# Contacts Between a Small Helical Binder and a YbjN Domain-Containing Protein

The target is a YbjN domain-containing protein from unclassified Sphingopyxis, possibly only one domain of it: MRKMAGYCAAGLALALASPASAELIDARSPKTIAALIESQGWQAEIDTPAGEPPFIKARRNGELFVAAFMNCTDGKNCKTLQFFFGFTDAKQVPLEKINEWNRDKRFARAYRDEEGDPVLAMDVDLDFRGLPRENVGELLNTWTGLMDSYRVFVRGE

The starting binder is a minibinder of 63 residues: MEDKYAGLSEEEYKERSKKFSALFVKSRKPGAKLSEEDKEEAYKLAEELGYEDNVAMPKPKKQ

In silico complex, binder last:
């Protein structure tokens, strides 16, 4: 005598997956970059001094960093970003120590500016159609992690 | 938990922020040097805006 089998008429429910159209983030819209920074819980302020490209002042736990828009046409439609910060009272960092950073670390370059202050800069190419939002978010996380590492590196803590 | 305007009104903050930005851009031009007066103003603005460990803005010389 045979048992009824009958269970697995699984109706295949085809959920229509929308094609994942990743939002691309480029350097043409400072508001988009500022919103990404704000999504991390930080403050971002866009400024456009007369005759200059826009830039963002970001405040993270009281610490300022800048996202400067570069490779612009007439101050607009910029193609690249540079994240930047530095220390104003650490002129004693030897150039040999700065060279060690550049040898051992990735993504960001260290140098002493014309006033002798150690600074850190990370350039991001967003030309053409830019990068997916998650990629730009990861670049921002990389940048802030490097800021924290650079503070320890420069100040010895 | 930091105050967005560092204890200033929105109007006061934005005014100071624009002054700071103009000095920052001036300081970033190759070969540019801020006068001692400009450095004093930039440092004061940074403090009023709530920037800790000010970024790459030259300090005025000590007395």
């Amino acid at each position: 005598m045979r048992k009824m089998a009958g269970y697995c008429a699984a109706g295949l429910a085809l959920a229509l997956a929308s094609p994942a159209s990743a939002e691309l983030i480029d350097a043409r819209s400072p508001k988009t970059i500022a919103a990404l920074i704000e999504s991390q819980g930080w403050q971002a302020e866009i400024d456009t001094p007369a005759g200059e490209p826009p830039f963002i002042k970001a405040r993270r736990n009281g610490e300022l960093f800048v996202a400067a828009f570069m490779n612009c046409t007439d101050g607009k439609n910029c193609k690249t970003l540079q994240f930047f910060f530095g220390f104003t009272d650490a002129k004693q960092v030897p150039l040999e120590k700065i060279n060690e950073w550049n040898r051992d670390k990735r993504f960001a370059r260290a140098y002493r500016d014309e006033e002798g202050d150690p600074v850190l800069a990370m350039d991001v190419d967003l030309d053409f159609r830019g990068l997916p939002r998650e990629n730009v978010g990861e670049l921002l996380n990389t940048w802030t992690g490097l800021m924290d590492s650079y503070r320890v590196f420069v100040r010895g803590e | 938990m930091e105050d967005k305007y560092a204890g200033l009104s929105e109007e006061e903050y934005k005014e100071r922020s624009k002054k700071f930005s103009a000095l920052f851009v001036k300081s970033r031009k190759p070969g540019a040097k801020l006068s001692e007066e400009d450095k004093e103003e930039a440092y004061k603005l940074a403090e009023e805006l709530g920037y800790e460990d000010n970024v790459a803005m030259p300090k005025p010389k000590k007395q």

Every structure here is computed, and every effect reported rests on a structure prediction model's own estimate of the interface, not on a measurement.

## Helix 1 and the N-terminal loop

By the model's reckoning, the variant combining S21M and G31H was a far weaker binder than the parent sequence, which stayed unchanged. In the parent, Ser21 on helix 1 hydrogen-bonded to target Asp47 and Lys57 and packed against Asp47 and Phe55. Gly31, in the loop after the helix, gave a backbone hydrogen bond to target Glu114. The variant had no reliable predicted pose, so its new contacts cannot be read. Methionine's lack of a hydroxyl may have contributed, but the two replacements were not separated.

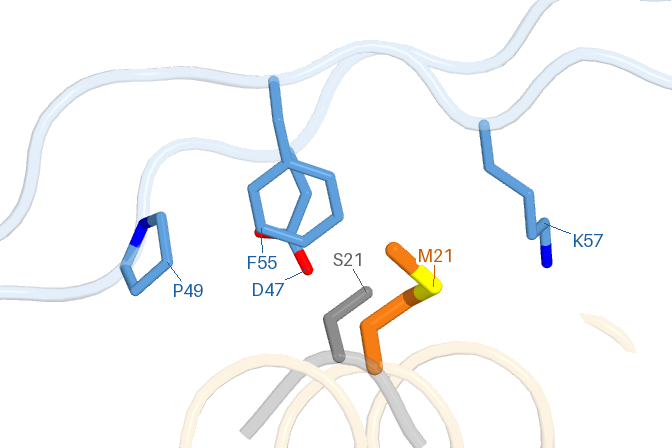
S21M beside target residues Asp47, Pro49, Phe55 and Lys57 (blue), with the old side chain in gray and the new one in orange. Throughout, dashed lines are the polar contacts of just the one model drawn; the description keeps to bonds found in a majority of the models.

Basically, F24E together with L49F was predicted to push binding sharply downward, and neither was kept. Phe24, on helix 1, had packed on target Phe55, Val66 and Phe84, while Leu49, on helix 2, had offered a backbone hydrogen bond to Arg59. Again the model gave no dependable placement. A charged glutamate probably suited that largely nonpolar patch poorly, though the share owed to L49F is unknown.

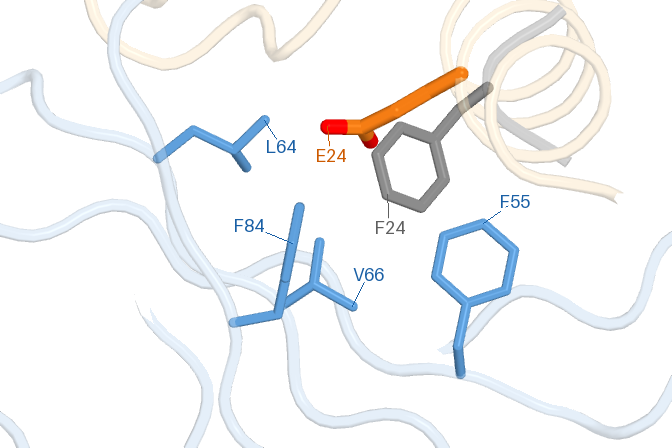
F24E, laid onto the earlier design's pose, with target residues Phe55, Leu64, Val66 and Phe84.

E2K seemed to leave predicted affinity intact, and the parent sequence was retained. Glu2, in the N-terminal loop, had made only slight contact with target Arg59, and Lys2 touched Gln43, Arg59 and Gly62 just as lightly. Elsewhere, Tyr51 gained a hydrogen bond to Lys57 while Asp3 lost its backbone hydrogen bond to Arg59. With so little contact at stake, reversing the charge likely mattered little in this pose.

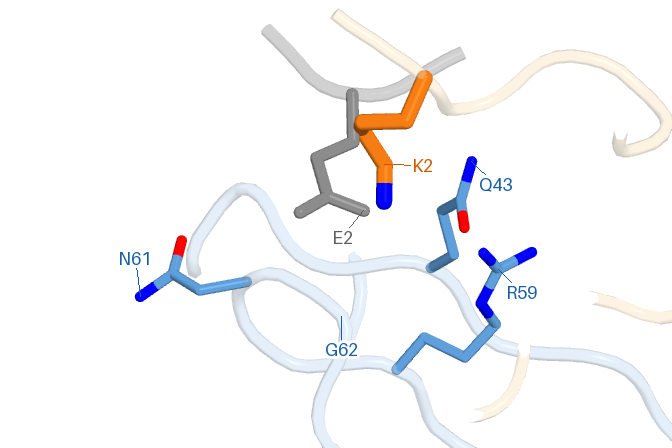
E2K with target residues Gln43, Arg59, Asn61 and Gly62.

By the model's reckoning, the variant carrying S21T and R28A was a far weaker binder than the parent sequence, so both original residues remained. Ser21 still had the same bonds to target Asp47 and Lys57, and Arg28, further along helix 1, packed on Phe84. No trustworthy pose emerged for the pair. Alanine is much shorter than arginine and may have given up that packing, whereas threonine keeps a hydroxyl but adds bulk. The variant does not show which change did the harm.

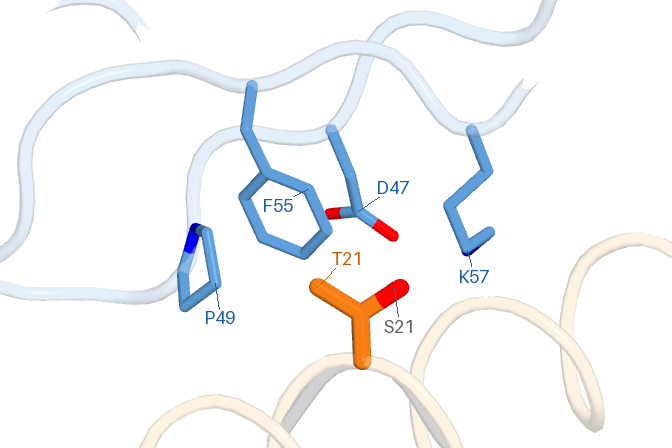
S21T, laid onto the earlier design's pose, with target residues Asp47, Pro49, Phe55 and Lys57.

Basically, S27Y was predicted to push binding upward, and Tyr27 was carried forward. Ser27, near the end of helix 1, had no lasting contact with the target. Tyr27 packed on target Phe84 and Asp113 and hydrogen-bonded to Asp113. Gly50 gained a backbone hydrogen bond to Arg59 and Tyr51 one to Lys57, although Asp3 lost its backbone bond to Arg59. An aromatic ring that also carries a hydroxyl plausibly suited this mix of aromatic and acidic neighbors.

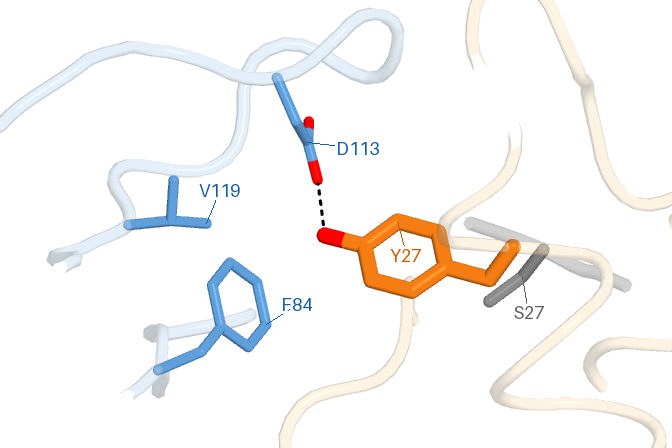
S27Y with target residues Phe84, Asp113 and Val119.

## The loop after helix 2

Y51F seemed to leave predicted affinity intact, and Tyr51 stayed in the parent sequence. This loop residue had hydrogen-bonded to target Lys57 and packed on Arg59 and Leu64. Phe51 lost the hydrogen bond but kept the packing and added contact with Glu63; Ser17 also lost its backbone hydrogen bond to Lys57. The ring therefore appears to have mattered more here than the hydroxyl.

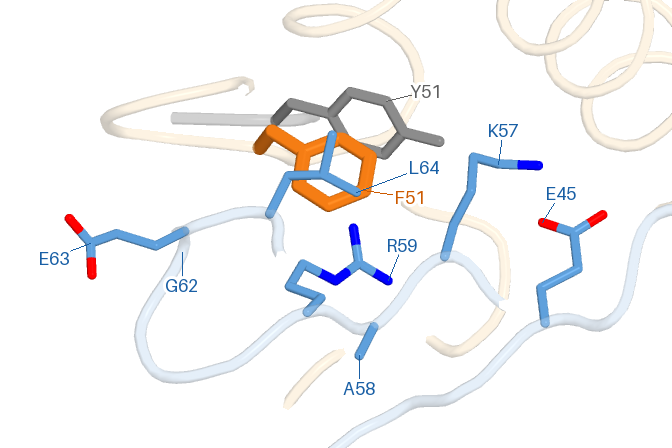
Y51F with target residues Glu45, Lys57, Ala58, Arg59, Gly62, Glu63 and Leu64.

By the model's reckoning, the variant with N54Q and A56S was a weaker binder than the parent sequence, which was kept. Asn54 had hydrogen-bonded to target Glu63 and packed on Glu63 and Phe87; Gln54 only packed on Glu63. Ala56 had lightly touched Leu64, Phe84 and Gly86, whereas Ser56 packed on Phe84 and Gly86 and hydrogen-bonded to Asp113. Meanwhile Phe20 lost its packing on Leu64, and Tyr27 its packing on Phe84 and Asp113. Those losses may have outweighed the new serine contacts, but the two replacements cannot be judged separately.

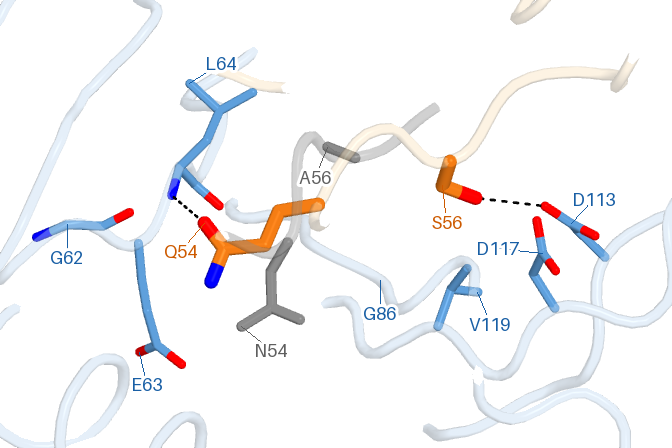
N54Q and A56S with target residues Gly62, Glu63, Leu64, Gly86, Asp113, Asp117 and Val119.

Basically, E52K with P60L was predicted to push binding upward, and both replacements joined the parent sequence. Residue 52 kept its backbone hydrogen bonding with target Gly62, and Lys52 also packed on that glycine. Neither Pro60 nor Leu60 held a steady contact. The whole pose shifted: Met1 now packed on Gly41, and Glu2 reached Gly41 through its backbone and packed on Trp42. In exchange, Tyr13 lost a hydrogen bond to Glu45, Ser17 a backbone one to Lys57, and Ser21 its packing on Asp47. The new N-terminal contacts may explain the gain, which belongs to the pair.

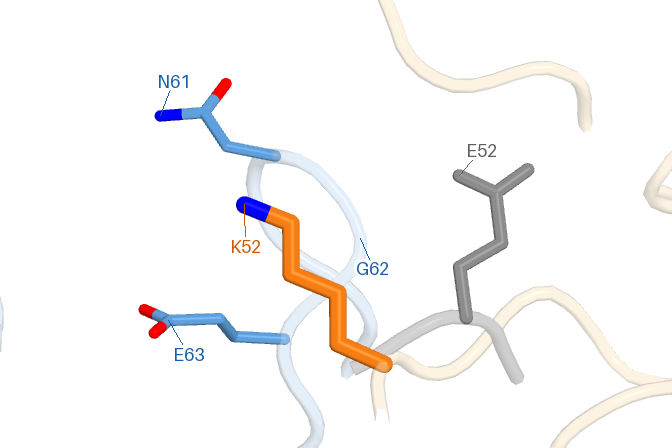
E52K with target residues Asn61, Gly62 and Glu63.

K62E seemed to leave predicted affinity intact, and Lys62 was retained. Near the C-terminal end, neither lysine nor glutamate held a steady contact with the target, so the reversed charge probably had little to act on. Small changes elsewhere, with Ser21 packing on Asp47 and Ala56 on Phe84, brought no clear benefit.

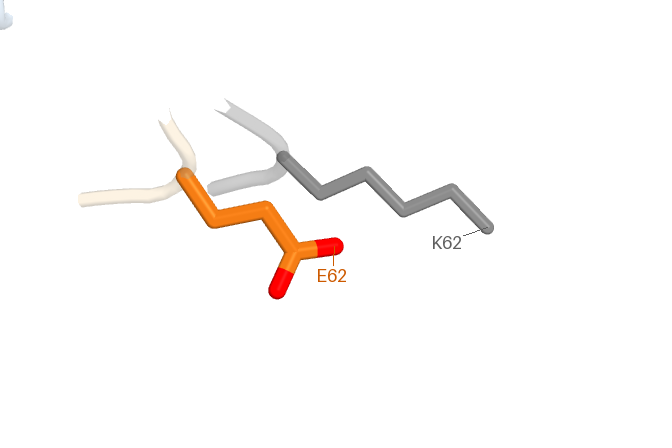
K62E, where no target residue is close enough to be drawn.

By the model's reckoning, the A56L variant was a weaker binder than the parent sequence, and Ala56 stayed. Ala56 had packed on target Gly86; Leu56 packed on Leu64, Val66, Phe84 and Phe85. Yet the pose shifted, and Met1 and Glu2 lost their contacts with Gly41 and Trp42. Lys4 and Ser17 regained backbone hydrogen bonds to Arg59 and Lys57, and Ser21 its packing on Asp47. More nonpolar contact did not pay here, perhaps because the larger side chain disturbed the rest of the interface.

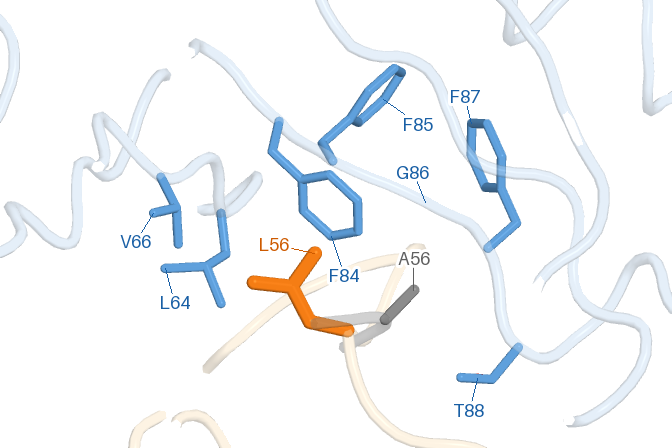
A56L with target residues Leu64, Val66, Phe84, Phe85, Gly86, Phe87 and Thr88.

Basically, D53E was predicted to push binding nowhere, and Asp53 was kept. Both acids formed a salt bridge with target Arg155. The parent's aspartate also had a backbone hydrogen bond to Thr88 and lay near the like-charged Asp89; neither feature persisted with Glu53. Val55 and Ala56 gained packing on Leu64 and Phe84, while Asn54 lost its packing on Phe87. The shared negative charge is the likeliest reason for the tolerance.

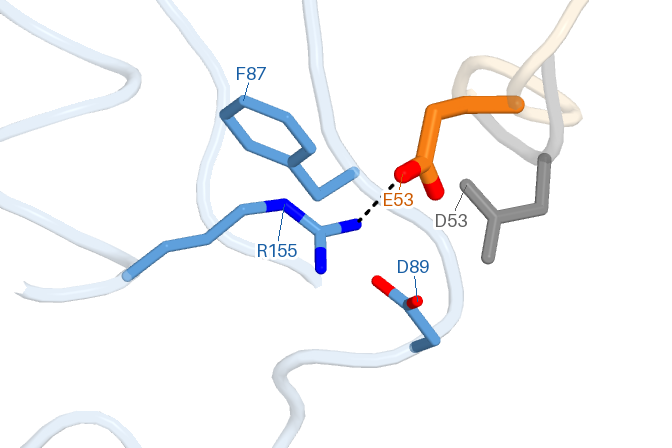
D53E with target residues Phe87, Asp89 and Arg155.

K61R seemed to leave predicted affinity intact, so Lys61 remained. It had sat near target Arg109, a like charge, while Arg61 formed a salt bridge with Glu114. However, neighboring Lys59 gave up its own salt bridge with Glu114, merely packing on it instead. One charge pair may simply have replaced another.

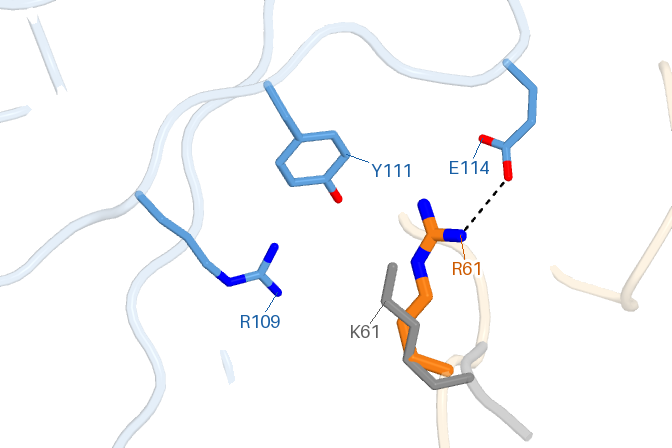
K61R with target residues Arg109, Tyr111 and Glu114.

By the model's reckoning, the variant with A6G and P58A was a far weaker binder than the parent sequence, which kept both original residues. Ala6 had only grazed target Arg59, and Gly6 made no steady contact. Pro58 had packed on Val66 and Phe84; Ala58 held nothing. The pose moved, costing Met1 and Glu2 their contacts with Gly41 and Trp42, while Lys4, Tyr13 and Ser17 gained hydrogen bonds to Arg59, Glu45 and Lys57. Loss of proline's nonpolar bulk is a plausible contributor, but A6G was not tested apart.

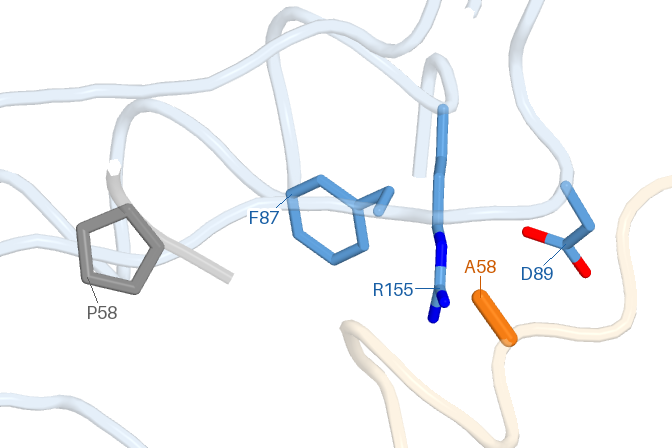
P58A, with the old binder laid onto the new pose, and target residues Phe87, Asp89 and Arg155.

## The chain ends, helices and Gly62 contact

Basically, M1N with K52Y was predicted to push binding downward, and neither was adopted. Met1 had packed on target Gly41, which Asn1 scarcely reached. Tyr52 preserved the backbone pairing and packing at Gly62 and added Asn61, but Glu2 lost its packing on Trp42 and Gln43. The weakened N-terminal contact may have outweighed the tyrosine's gain, though the pair leaves this open.

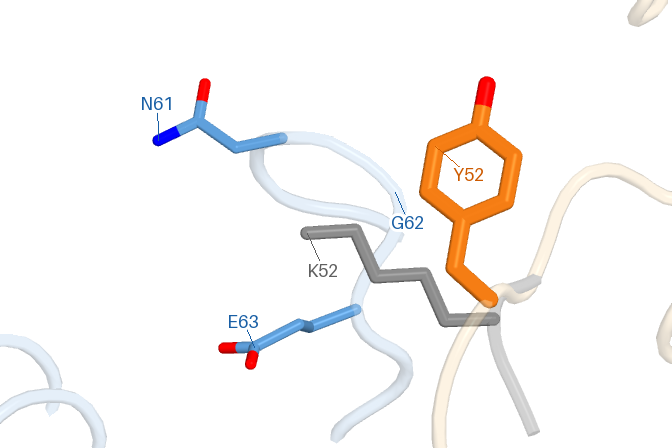
K52Y with target residues Asn61, Gly62 and Glu63.

F24L and Y43F together seemed to enhance predicted affinity, and both entered the parent sequence. Phe24 had packed on target Phe55 and Val66; Leu24 packed on Phe55 and Lys57. On helix 2, Tyr43 and Phe43 alike packed on Thr88. Met57 newly covered Phe55 and Val66, and Ala56 packed on Phe84, while Ser21 lost its packing on Phe55. The smaller leucine may have allowed this rearrangement, but the gain cannot be assigned to either replacement.

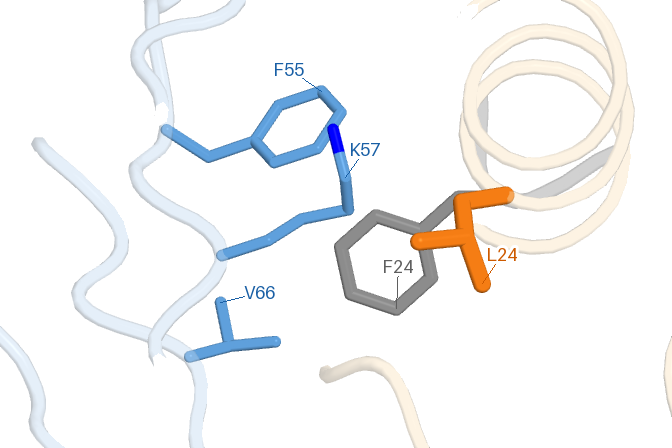
F24L with target residues Phe55, Lys57 and Val66.

By the model's reckoning, the variant with S21A and L49I was a far weaker binder than the parent sequence, which was left as it was. Ser21's hydrogen bonds to target Asp47 and Lys57 gave way to Ala21 packing on Asp47. Ile49 kept the backbone hydrogen bond to Arg59. Tyr13 gained hydrogen bonds to Gln43 and Glu45, but Glu2's side chain lost one to the backbone of Gly62. The missing hydroxyl probably contributed, though S21T shows that retaining one was not enough in its own pairing.

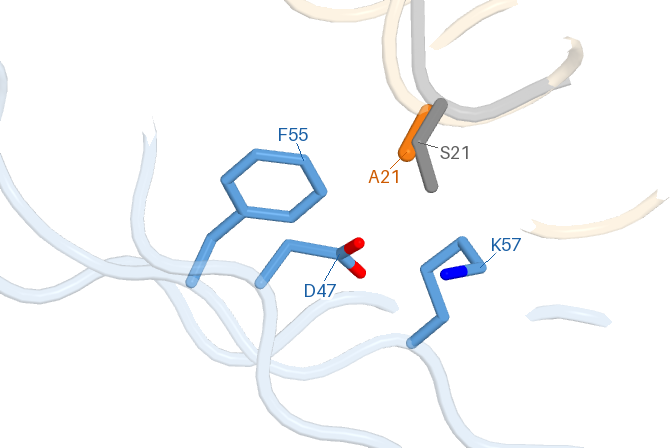
S21A with target residues Asp47, Phe55 and Lys57.

Basically, K4T with K52V was predicted to push binding downward, and both lysines stayed. Residue 4 touched target Gln43 and Arg59 lightly either way. Val52 kept the backbone pairing and packing at Gly62, but lost the lysine side chain's hydrogen bond to the backbone of Asn61, which valine cannot make. Glu2 also lost its side-chain bond to Gly62's backbone, despite new contacts from Tyr13 to Gln43 and Arg28 to Pro53.

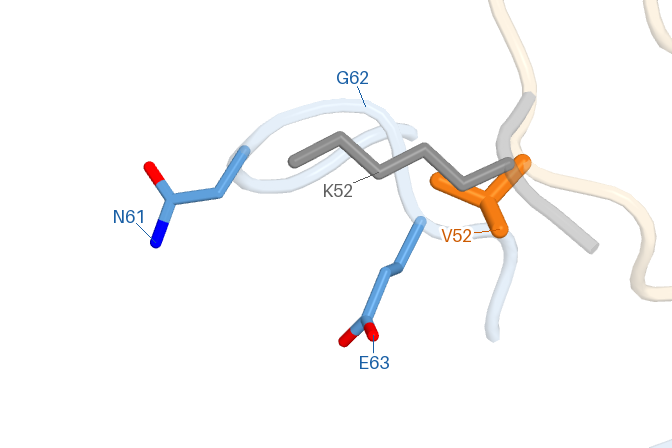
K52V with target residues Asn61, Gly62 and Glu63.

## What this target wants from a binder

The best design overall carried S27Y, E52K, P60L, F24L and Y43F, and was predicted to bind far better than the start: MEDKYAGLSEEEYKERSKKFSALLVKYRKPGAKLSEEDKEEAFKLAEELGYKDNVAMPKLKKQ

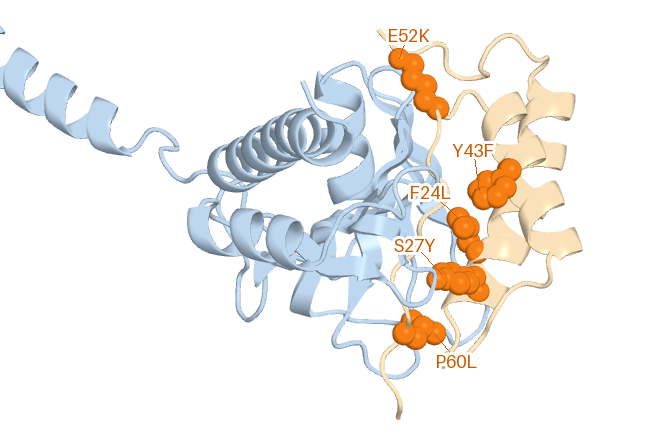
The whole final complex, with the target in pale blue, the binder in pale orange, and the side chains that differ from the start as orange spheres.

The predictions favor a nonpolar residue at position 24 facing target Phe55, with leucine preferred in its pairing with Y43F and glutamate best avoided. They favor serine at 21, beside Asp47 and Lys57: methionine, threonine and alanine all came with large losses, though always alongside another change. Tyrosine at 27 helped on its own, yet its contacts were not steady in the final model, so its role there is uncertain.

In the loop after helix 2, an aromatic ring suits position 51, and lysine suits 52 near Asn61 and Gly62. Position 56 is best kept as alanine, since leucine alone was unfavorable despite wider packing. Proline at 58 appears worth keeping against Val66 and Phe84, with the doubt that it was changed only alongside Ala6. An acid at 53 can pair with Arg155, while positions 61 and 62 tolerated the changes tried.

At the N-terminus, Met1 and Glu2 reach Gly41, Trp42 and Arg59 in the final model. Several weaker variants lost part of this contact, so it seems wise to avoid replacements that disturb it. E2K was neutral, but only before that contact had formed. More broadly, the predictions favor preserving the whole pose over adding bulk at one point.